# Side-chain swaps in a minibinder for a Nocardia HNH nuclease domain-containing protein

The target is an HNH nuclease domain-containing protein from Nocardia.

Target sequence: MSTWPKSRPRSPRRRYTGATPAVLMLVKSRAGGRCERCAAPIPTTAEVHHRIPRGMGGTRDPRVNRPSALVVLCPQCHRRIESYREKARLDGWLVRRTSNPAEVAIESRLHGRVLLADDGSVVSVGGDAA

Starting binder sequence: MEEKKGRSSREEERREELEYRIRVFRNFKKNFPRNIAELLEVAERILEDGVPPEEDKELFSAKADLVREFARFMIREVEDILRELIRSRRQ

Computed backbone of the complex, before any changes:
């Protein structure tokens, strides 16, 4: 009995196992046509990236496709996050599978230092309940 | 002691999903006017300048596409909700 190695995702469009259209619209609307890391304008066809890497062990955790786990990045910021993973994790752009992305702040030039909620809202750190 | 009906659990999940959809819709309502206002601000600059900077053209294109996609999505979403409400009331 072997674990089936999942092929690297080429496109999340094969069986609608990725984010729903509603979630993608929330994330794109939150981004407002800009990269969420550097604020540069980018087309709506730009990449929506997962903060939780989809690796071995499957991706049945529904949190990986919620608005808190998804960000809009320009290609340059995407490459930088992949090249400097430790800093990306410290800045909140990569989140461990054991963590809730809605509870990990990001350092965003578009939003400031914020939490990304599952309903698509953006919450400043220290600005919730208190 | 355990008279667990899957219908009861599915009904609670359906209610939670509806509440989530309503919260999502409220965020669309909040964010959409901002995106439209920004689109119109960029459009005004483009019309006034005659030779707009490349960043303004990129932002206009991105915001215009977003507004188009949002409008189509929200109309479909409302239609789907209404159909579900009508279907459930026939019973």
């Amino acid at each position: 009995m072997s674990t089936w190695p999942k092929s690297r995702p080429r496109s999340p469009r094969r069986r609608y196992t990725g984010a729903t259209p509603a979630v993608l619209m929330l994330v794109k609307s939150r981004a407002g046509g800009r990269c969420e890391r550097c604020a540069a304008p980018i087309p709506t066809t730009a990449e929506v990236h997962h903060r939780i890497p989809r690796g071995m062990g499957g991706t049945r955790d529904p949190r990986v496709n919620r608005p808190s786990a998804l960000v809009v990045l320009c290609p340059q910021c995407h490459r930088r996050i992949e090249s400097y993973r430790e800093k990306a994790r410290l800045d909140g752009w990569l989140v461990r599978r054991t963590s809730n992305p809605a509870e990990v702040a990001i350092e965003s030039r578009l939003h400031g230092r914020v939490l990304l909620a599952d309903d698509g809202s953006v919450v400043s750190v220290g600005g919730d309940a208190a | 002691m355990e008279e667990k009906k899957g219908r009861s659990s599915r009904e609670e999940e359906r209610r939670e999903e509806l509440e989530y959809r309503i919260r999502v819709f409220r965020n669309f309502k909040k964010n959409f006017p901002r995106n439209i206002a920004e689109l119109l601000e960029v459009a005004e600059r483009i019309l006034e300048d005659g030779v707009p900077p490349e960043e303004d053209k990129e932002l206009f294109s991105a915001k215009a596409d977003l507004v188009r996609e949002f409008a189509r999505f929200m109309i479909r979403e409302v239609e789907d909700i209404l159909r579900e409400l009508i279907r459930s009331r026939r019973q």

Every structure and binding outcome described here comes from prediction rather than measurement.

## Trial 1: Glutamine in place of Leu59

Leu59, in the binder's second helix, rests against the target's Arg34 and Pro41. Swapping in glutamine yields a binder predicted to grip the target less firmly than the parent sequence, meaning the best design so far. The variant cannot be placed on the target with confidence, so any explanation is tentative, but a polar amide may be a poor partner for a proline ring. Leucine stays.

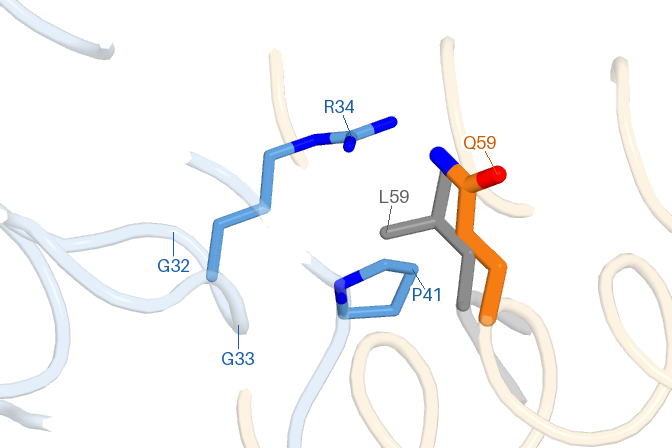
Glutamine in place of Leu59 near the target's Arg34 and Pro41, with the old side chain in gray, the new one in orange and target residues in blue. The close-ups each come from a single predicted structure, whose polar contacts are dashed; the text goes by what most predictions agree on, which may be fewer bonds.

## Trial 2: Methionine in place of Asn27, isoleucine in place of Asn31

In the binder's first helix, Asn27 hydrogen-bonds to the backbone of the target's Asp119, and Asn31 grazes the target's Ser29. With both swaps applied, binding is predicted to be enhanced. Met27 lies against the target's Leu26 and Asp119, and Ile31 against Ser29. Added nonpolar contact may outweigh the lost hydrogen bond, though neither swap can be credited alone. Both enter the parent sequence.

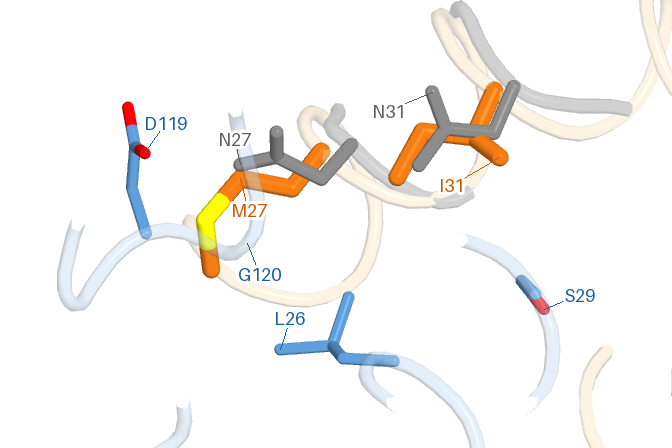
Methionine and isoleucine in place of Asn27 and Asn31 near the target's Leu26, Ser29 and Asp119, with the old binder overlaid on the new pose.

## Trial 3: Leucine in place of Ala62, serine in place of Asp65

On the second helix, Ala62 sits against the target's Gly33, and Asp65 against its Thr44. The pair of swaps is computed to be strongly unfavorable. Leu62 reaches the target's Pro41, Ile42 and Pro43 instead, while Ser65 only brushes Thr44. The binder's Glu55 loses the target's Pro41, and Leu59 loses Arg34. The bulky leucine may prop the helix away from these loops, although serine could share the blame. Neither swap is kept.

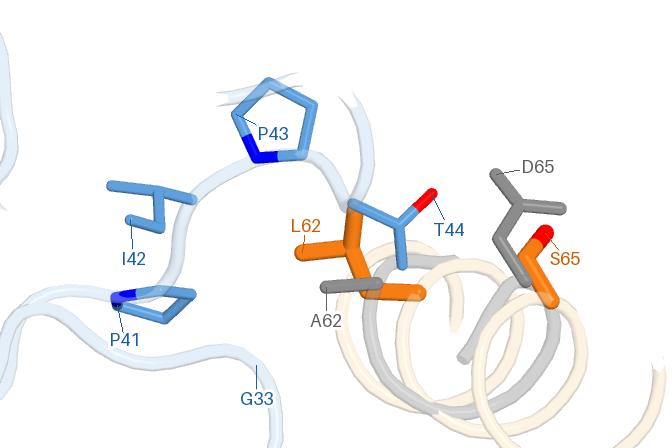
Leucine and serine in place of Ala62 and Asp65, beside the target's Gly33 and Pro41 through Thr44.

## Trial 4: Phenylalanine in place of Tyr20

Tyr20, in the first helix, makes glancing contact with the target's Val23. The phenylalanine variant shows essentially no change in predicted affinity. Phe20 finds no lasting partner, suggesting that the tyrosine hydroxyl contributes little in this pose. Tyrosine is retained.

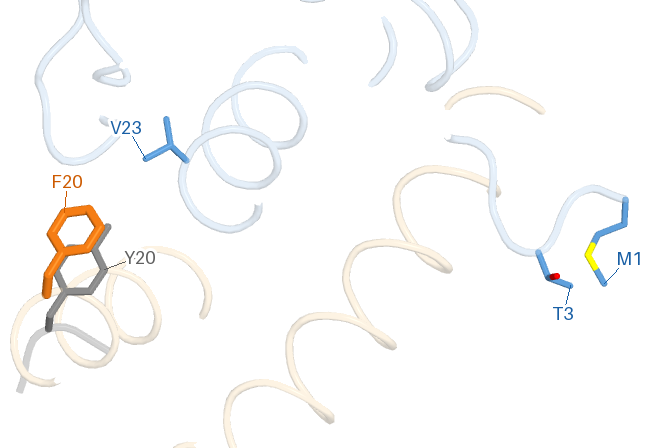
Phenylalanine in place of Tyr20, with the target's Met1, Thr3 and Val23.

## Trial 5: Histidine in place of Lys63

Lys63, in the second helix, donates a hydrogen bond to the backbone of the target's Gly32. Histidine here yields a binder expected to hold the target far less firmly than the parent sequence does. His63 still bonds to Gly32, so the contacts do not explain the drop. Lysine's reach or positive charge may suit the backbone carbonyl better than a short, mostly neutral ring. Lysine stays.

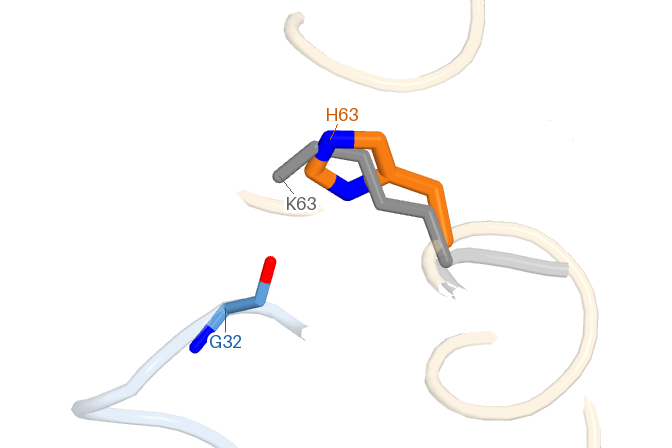
Histidine in place of Lys63, beside the target's Gly32.

## Trial 6: Glutamine in place of Leu59, alongside Met27 and Ile31

The swap from trial 1 is now made in the current parent sequence, where Leu59 still meets the target's Arg34 and Pro41. With glutamine present, predicted binding is greatly reduced. Gln59 leaves Pro41 and scarcely reaches Arg34. Further along the helix, the binder's Ala62, Lys63 and Leu66 lose their contacts with the target's Gly33, Gly32 and Lys28, respectively. Leucine's nonpolar packing seems to seat this whole stretch, and it is retained.

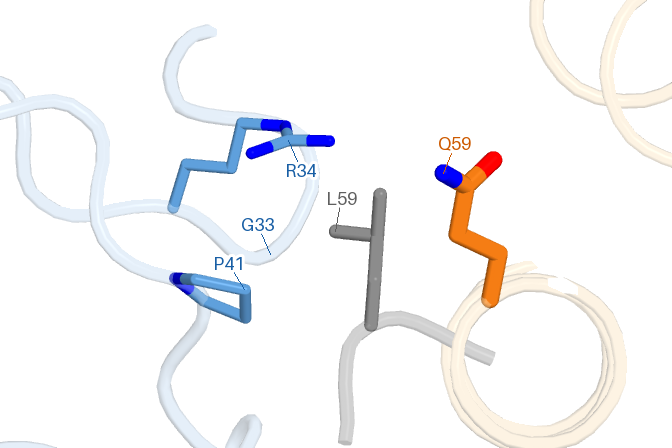
Glutamine in place of Leu59, with the target's Gly33, Arg34 and Pro41.

## Trial 7: Leucine in place of Tyr20

This swap removes the aromatic ring of Tyr20, which lightly touches the target's Val23. It has no appreciable effect on modelled binding. Like phenylalanine, leucine makes no persistent contact, so the ring also appears dispensable at this stage. The parent sequence is unchanged.

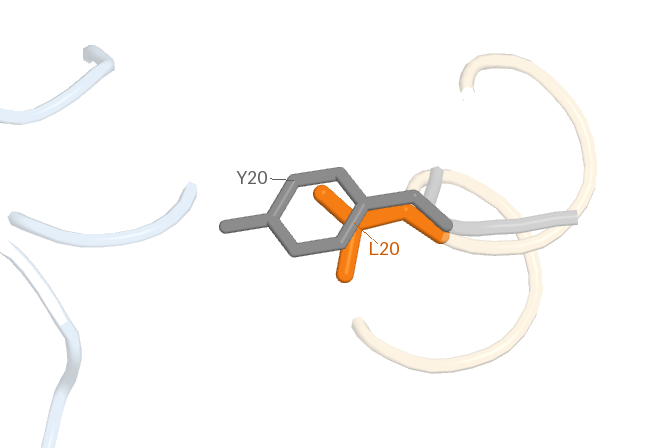
Leucine in place of Tyr20, with the old binder overlaid on the new pose and no target residue near enough to draw.

## Trial 8: Isoleucine in place of Leu66

Leu66, in the second helix, lies across the target's Lys28, Ser29 and Gly32. The isoleucine variant has about the same computed affinity as the parent sequence. The pose shifts, and Ile66 keeps Gly32 while exchanging the other partners for Thr44. The new packing may offset what is lost. Leucine remains.

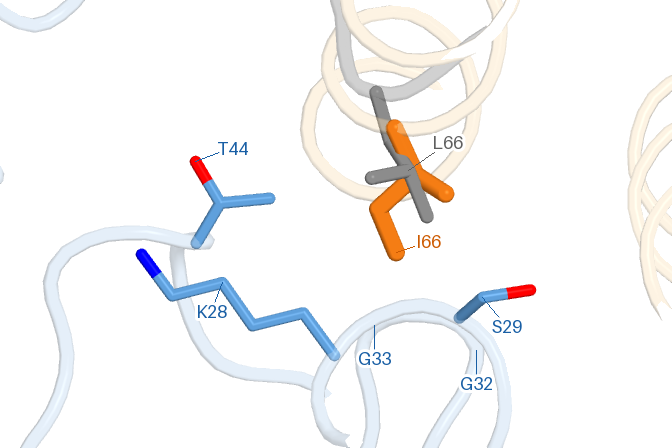
Isoleucine in place of Leu66 among the target's Lys28, Ser29, Gly32 and Thr44, with the old binder overlaid on the new pose.

## Trial 9: Leucine in place of Glu13

Glu13, early in the first helix, has no regular partner on the target. Leucine here gives a binder predicted to grip about as firmly as the parent sequence. Leu13 finds no stable contact either, which probably explains why losing the charge matters so little. The swap is not adopted.

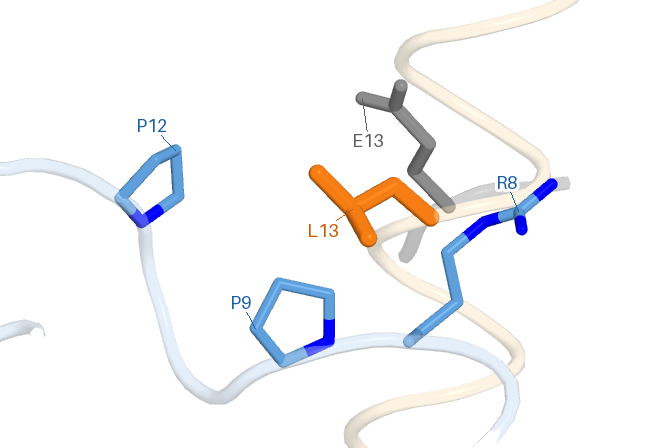
Leucine in place of Glu13 near the target's Arg8, Pro9 and Pro12, with the old binder overlaid on the new pose.

## Trial 10: Aspartate in place of Glu13, tyrosine in place of Phe73

Glu13 is free of the target, whereas Phe73, in the second helix, covers the target's Pro21, Ala22 and Met25. With these swaps applied, binding is expected to be roughly maintained. Asp13 remains unengaged, and Tyr73 keeps all of phenylalanine's partners. The shared aromatic ring probably does the work on this nonpolar patch. Neither swap is carried forward.

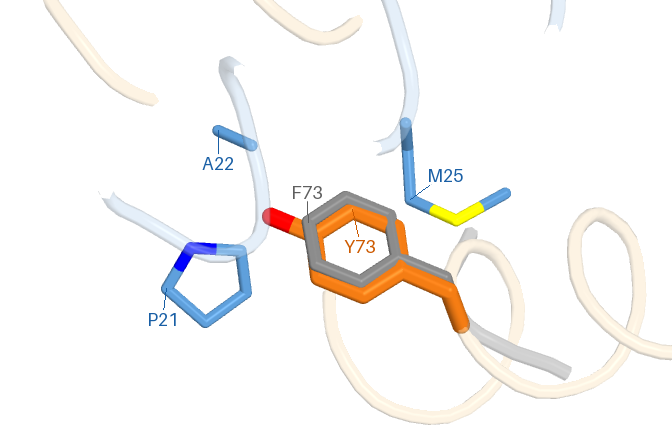
Tyrosine in place of Phe73, with the target's Pro21, Ala22 and Met25.

## Trial 11: Tyrosine in place of Phe28, aspartate in place of Glu58

Phe28, in the first helix, contacts the target's Ala22, Met25 and Leu26, while Glu58, in the second, leans on its Pro41. The combination is predicted to be unfavorable. Tyr28 keeps Leu26 and hydrogen-bonds to the Ala22 backbone but loses Met25, and the shorter Asp58 hardly reaches Pro41. The new bond may not repay the lost packing, though the two effects cannot be separated. Both swaps are dropped.

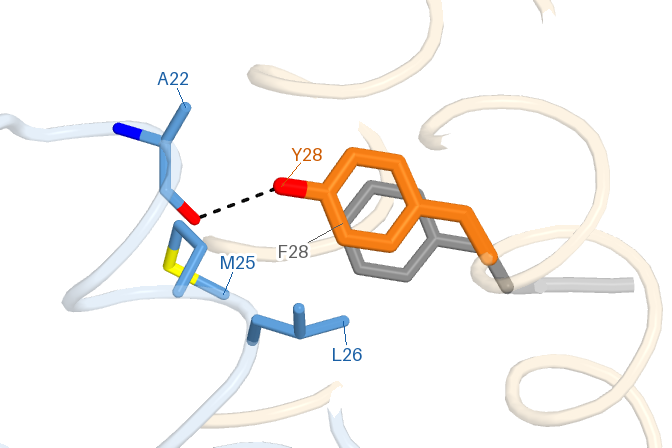
Tyrosine in place of Phe28, with the target's Ala22, Met25 and Leu26.

## Trial 12: Leucine in place of Arg23, Ala62 and Glu69, glutamate in place of Asp65

Arg23, in the first helix, has no consistent target contact. Ala62, Asp65 and Glu69 touch the target's Gly33, Thr44 and Met25, respectively. This variant shows a large loss in computed affinity.

Leu23 stays unengaged and Glu65 keeps Thr44, but Leu62 moves to Pro41 and Leu69 to Thr44. The binder's Phe70 gains the target's Lys28, while Glu55 loses Pro41 and Leu66 loses Ser29. Leucine at 62 is shared with trial 3, making crowding there a plausible but unproven cause. None of the swaps is kept.

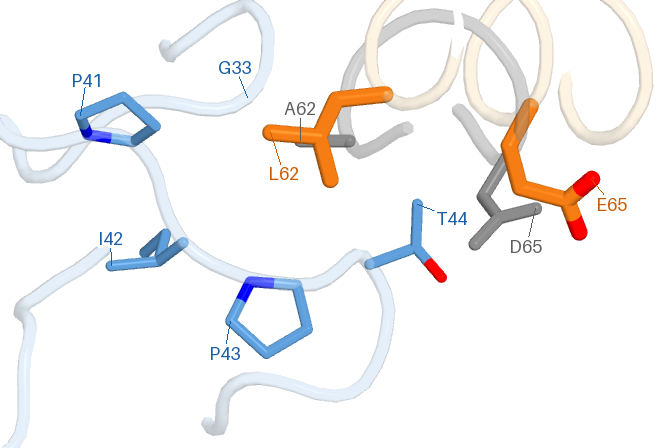
Leucine and glutamate in place of Ala62 and Asp65, beside the target's Gly33 and Pro41 through Thr44.

## Trial 13: Isoleucine in place of Asn35

Asn35, in the first helix, skims the target's Ser29 and Gly32. Isoleucine yields a binder predicted to grip the target more firmly than the parent sequence. Ile35 itself only grazes Ser29, but the pose shifts: the binder's Tyr20 and Met27 gain the target's Pro5 and Trp4, respectively, while Ile31 loses its packing on Ser29. The benefit may come from this repositioning more than from local contact. Ile35 joins the parent sequence.

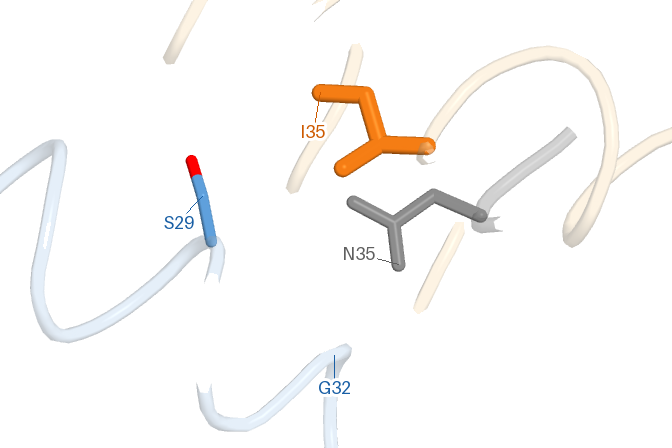
Isoleucine in place of Asn35, with the target's Ser29 and Gly32.

## Trial 14: Threonine in place of Asp65

Asp65 now only brushes the target's Thr44. With threonine swapped in, modelled binding is largely maintained. Thr65 lightly touches the target's Pro43, Thr44 and Thr45. The binder's Ser61 packs against Pro43 and hydrogen-bonds to its backbone, and Glu69 bonds to Thr45. Such exposed hydrogen bonds may add little because they compete with water. Aspartate stays.

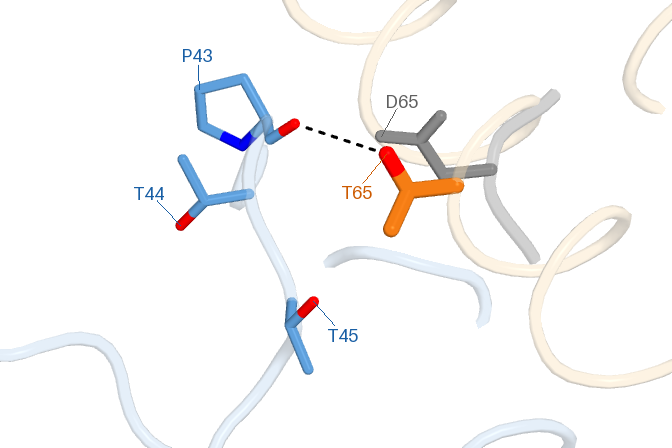
Threonine in place of Asp65, beside the target's Pro43, Thr44 and Thr45.

## Trial 15: Aspartate in place of Glu17

Glu17, in the first helix, forms a salt bridge with the target's Arg8. Shortening it to aspartate has no clear effect on predicted binding. Asp17 holds no lasting contact, suggesting that the bridge is worth little. The parent sequence keeps glutamate.

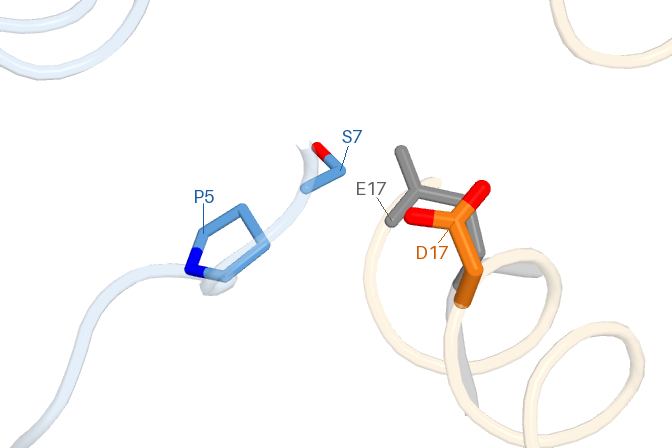
Aspartate in place of Glu17 near the target's Pro5 and Ser7, with the old binder overlaid on the new pose.

## Trial 16: Leucine in place of Phe70

Phe70, in the second helix, presses against the target's Met25. The leucine variant shows a gain in computed affinity. Leu70 keeps that partner, and the binder's Met27 regains the target's Leu26. A smaller nonpolar side chain may let both helices settle more snugly against the target's helix. Leu70 is carried forward.

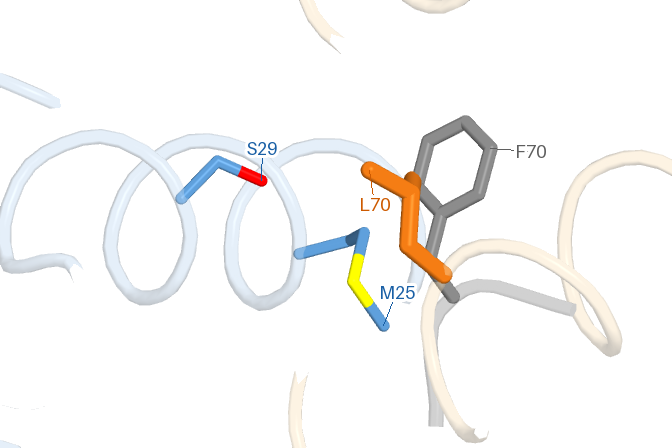
Leucine in place of Phe70, with the target's Met25 and Ser29.

## Trial 17: Alanine in place of Val24, isoleucine in place of Phe28, asparagine in place of Ile31, glycine in place of Asp65

In the first helix, Val24 grazes the target's Pro5 and Ala22, Phe28 rests on Met25 and Leu26, and Ile31 skims Leu26 and Ser29. In the second, Asp65 lies against the target's Thr44. Together, the swaps yield a binder expected to hold the target more firmly than the parent sequence.

Ala24 lightly touches Ala22 and Leu26, Ile28 keeps Met25 and Leu26, and Gly65 makes no steady contact. Asn31, the starting residue restored, packs against Ser29 and hydrogen-bonds to it. The pose shifts, bringing the binder's Tyr20, Met27 and Ile35 against the target's Val23, Asp119 and Gly32, respectively, while Leu66 loses Ser29. Smaller side chains and a polar partner for serine may improve the fit, but no swap is isolated. All four are kept.

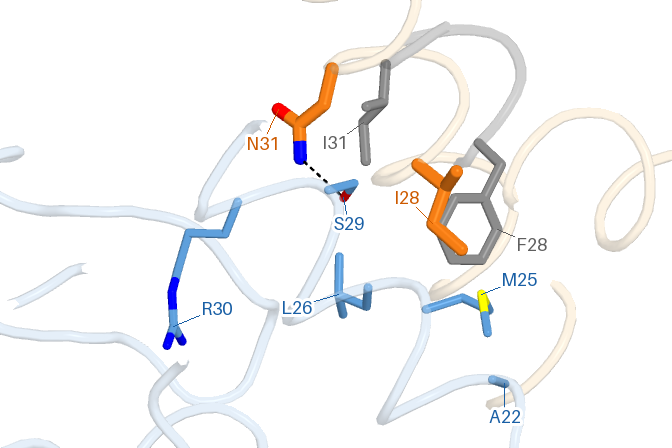
Isoleucine and asparagine in place of Phe28 and Ile31, with the target's Ala22, Met25, Leu26, Ser29 and Arg30.

## The resulting design

Trial 17 gives the best design overall, with a confidently modelled interface and predicted binding far stronger than at the start. It differs from the starting binder by Ala24, Met27, Ile28, Ile35, Gly65 and Leu70.

Final binder sequence: MEEKKGRSSREEERREELEYRIRAFRMIKKNFPRIIAELLEVAERILEDGVPPEEDKELFSAKAGLVRELARFMIREVEDILRELIRSRRQ

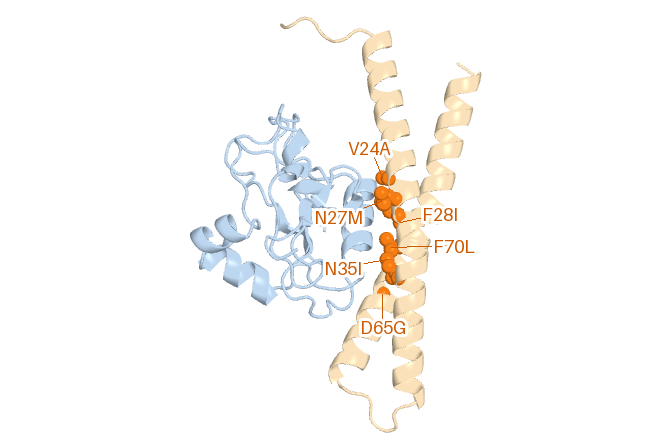
The final complex, with the target in pale blue, the binder in pale orange and side chains that differ from the start as orange spheres.

## What this target wants from a binder

The predictions favor nonpolar cover for the target helix bearing Pro21, Ala22, Met25 and Leu26. The binder supplies it through Met27, Ile28, Leu70 and Phe73, with leucine preferred to phenylalanine at 70 and either phenylalanine or tyrosine apparently acceptable at 73. Ile35 and Leu66 pack beside the target's Gly32. At the polar margin of the final model, the binder's Asn31 and Arg34 hydrogen-bond to the target's Ser29, and Glu69 pairs with its Lys28.

Along the target's loops, the predictions favor leucine at binder position 59 against Arg34 and Pro41, lysine at 63 for the Gly32 backbone, and probably a small residue at 62 over Gly33. The clearest swaps to avoid are glutamine at 59 and histidine at 63. Leucine at 62 and the pairing of Tyr28 with Asp58 are also suspect, although those swaps appear only in combinations. Binder positions 13, 17, 20 and 65 tolerate the swaps made singly there, with little predicted gain or loss.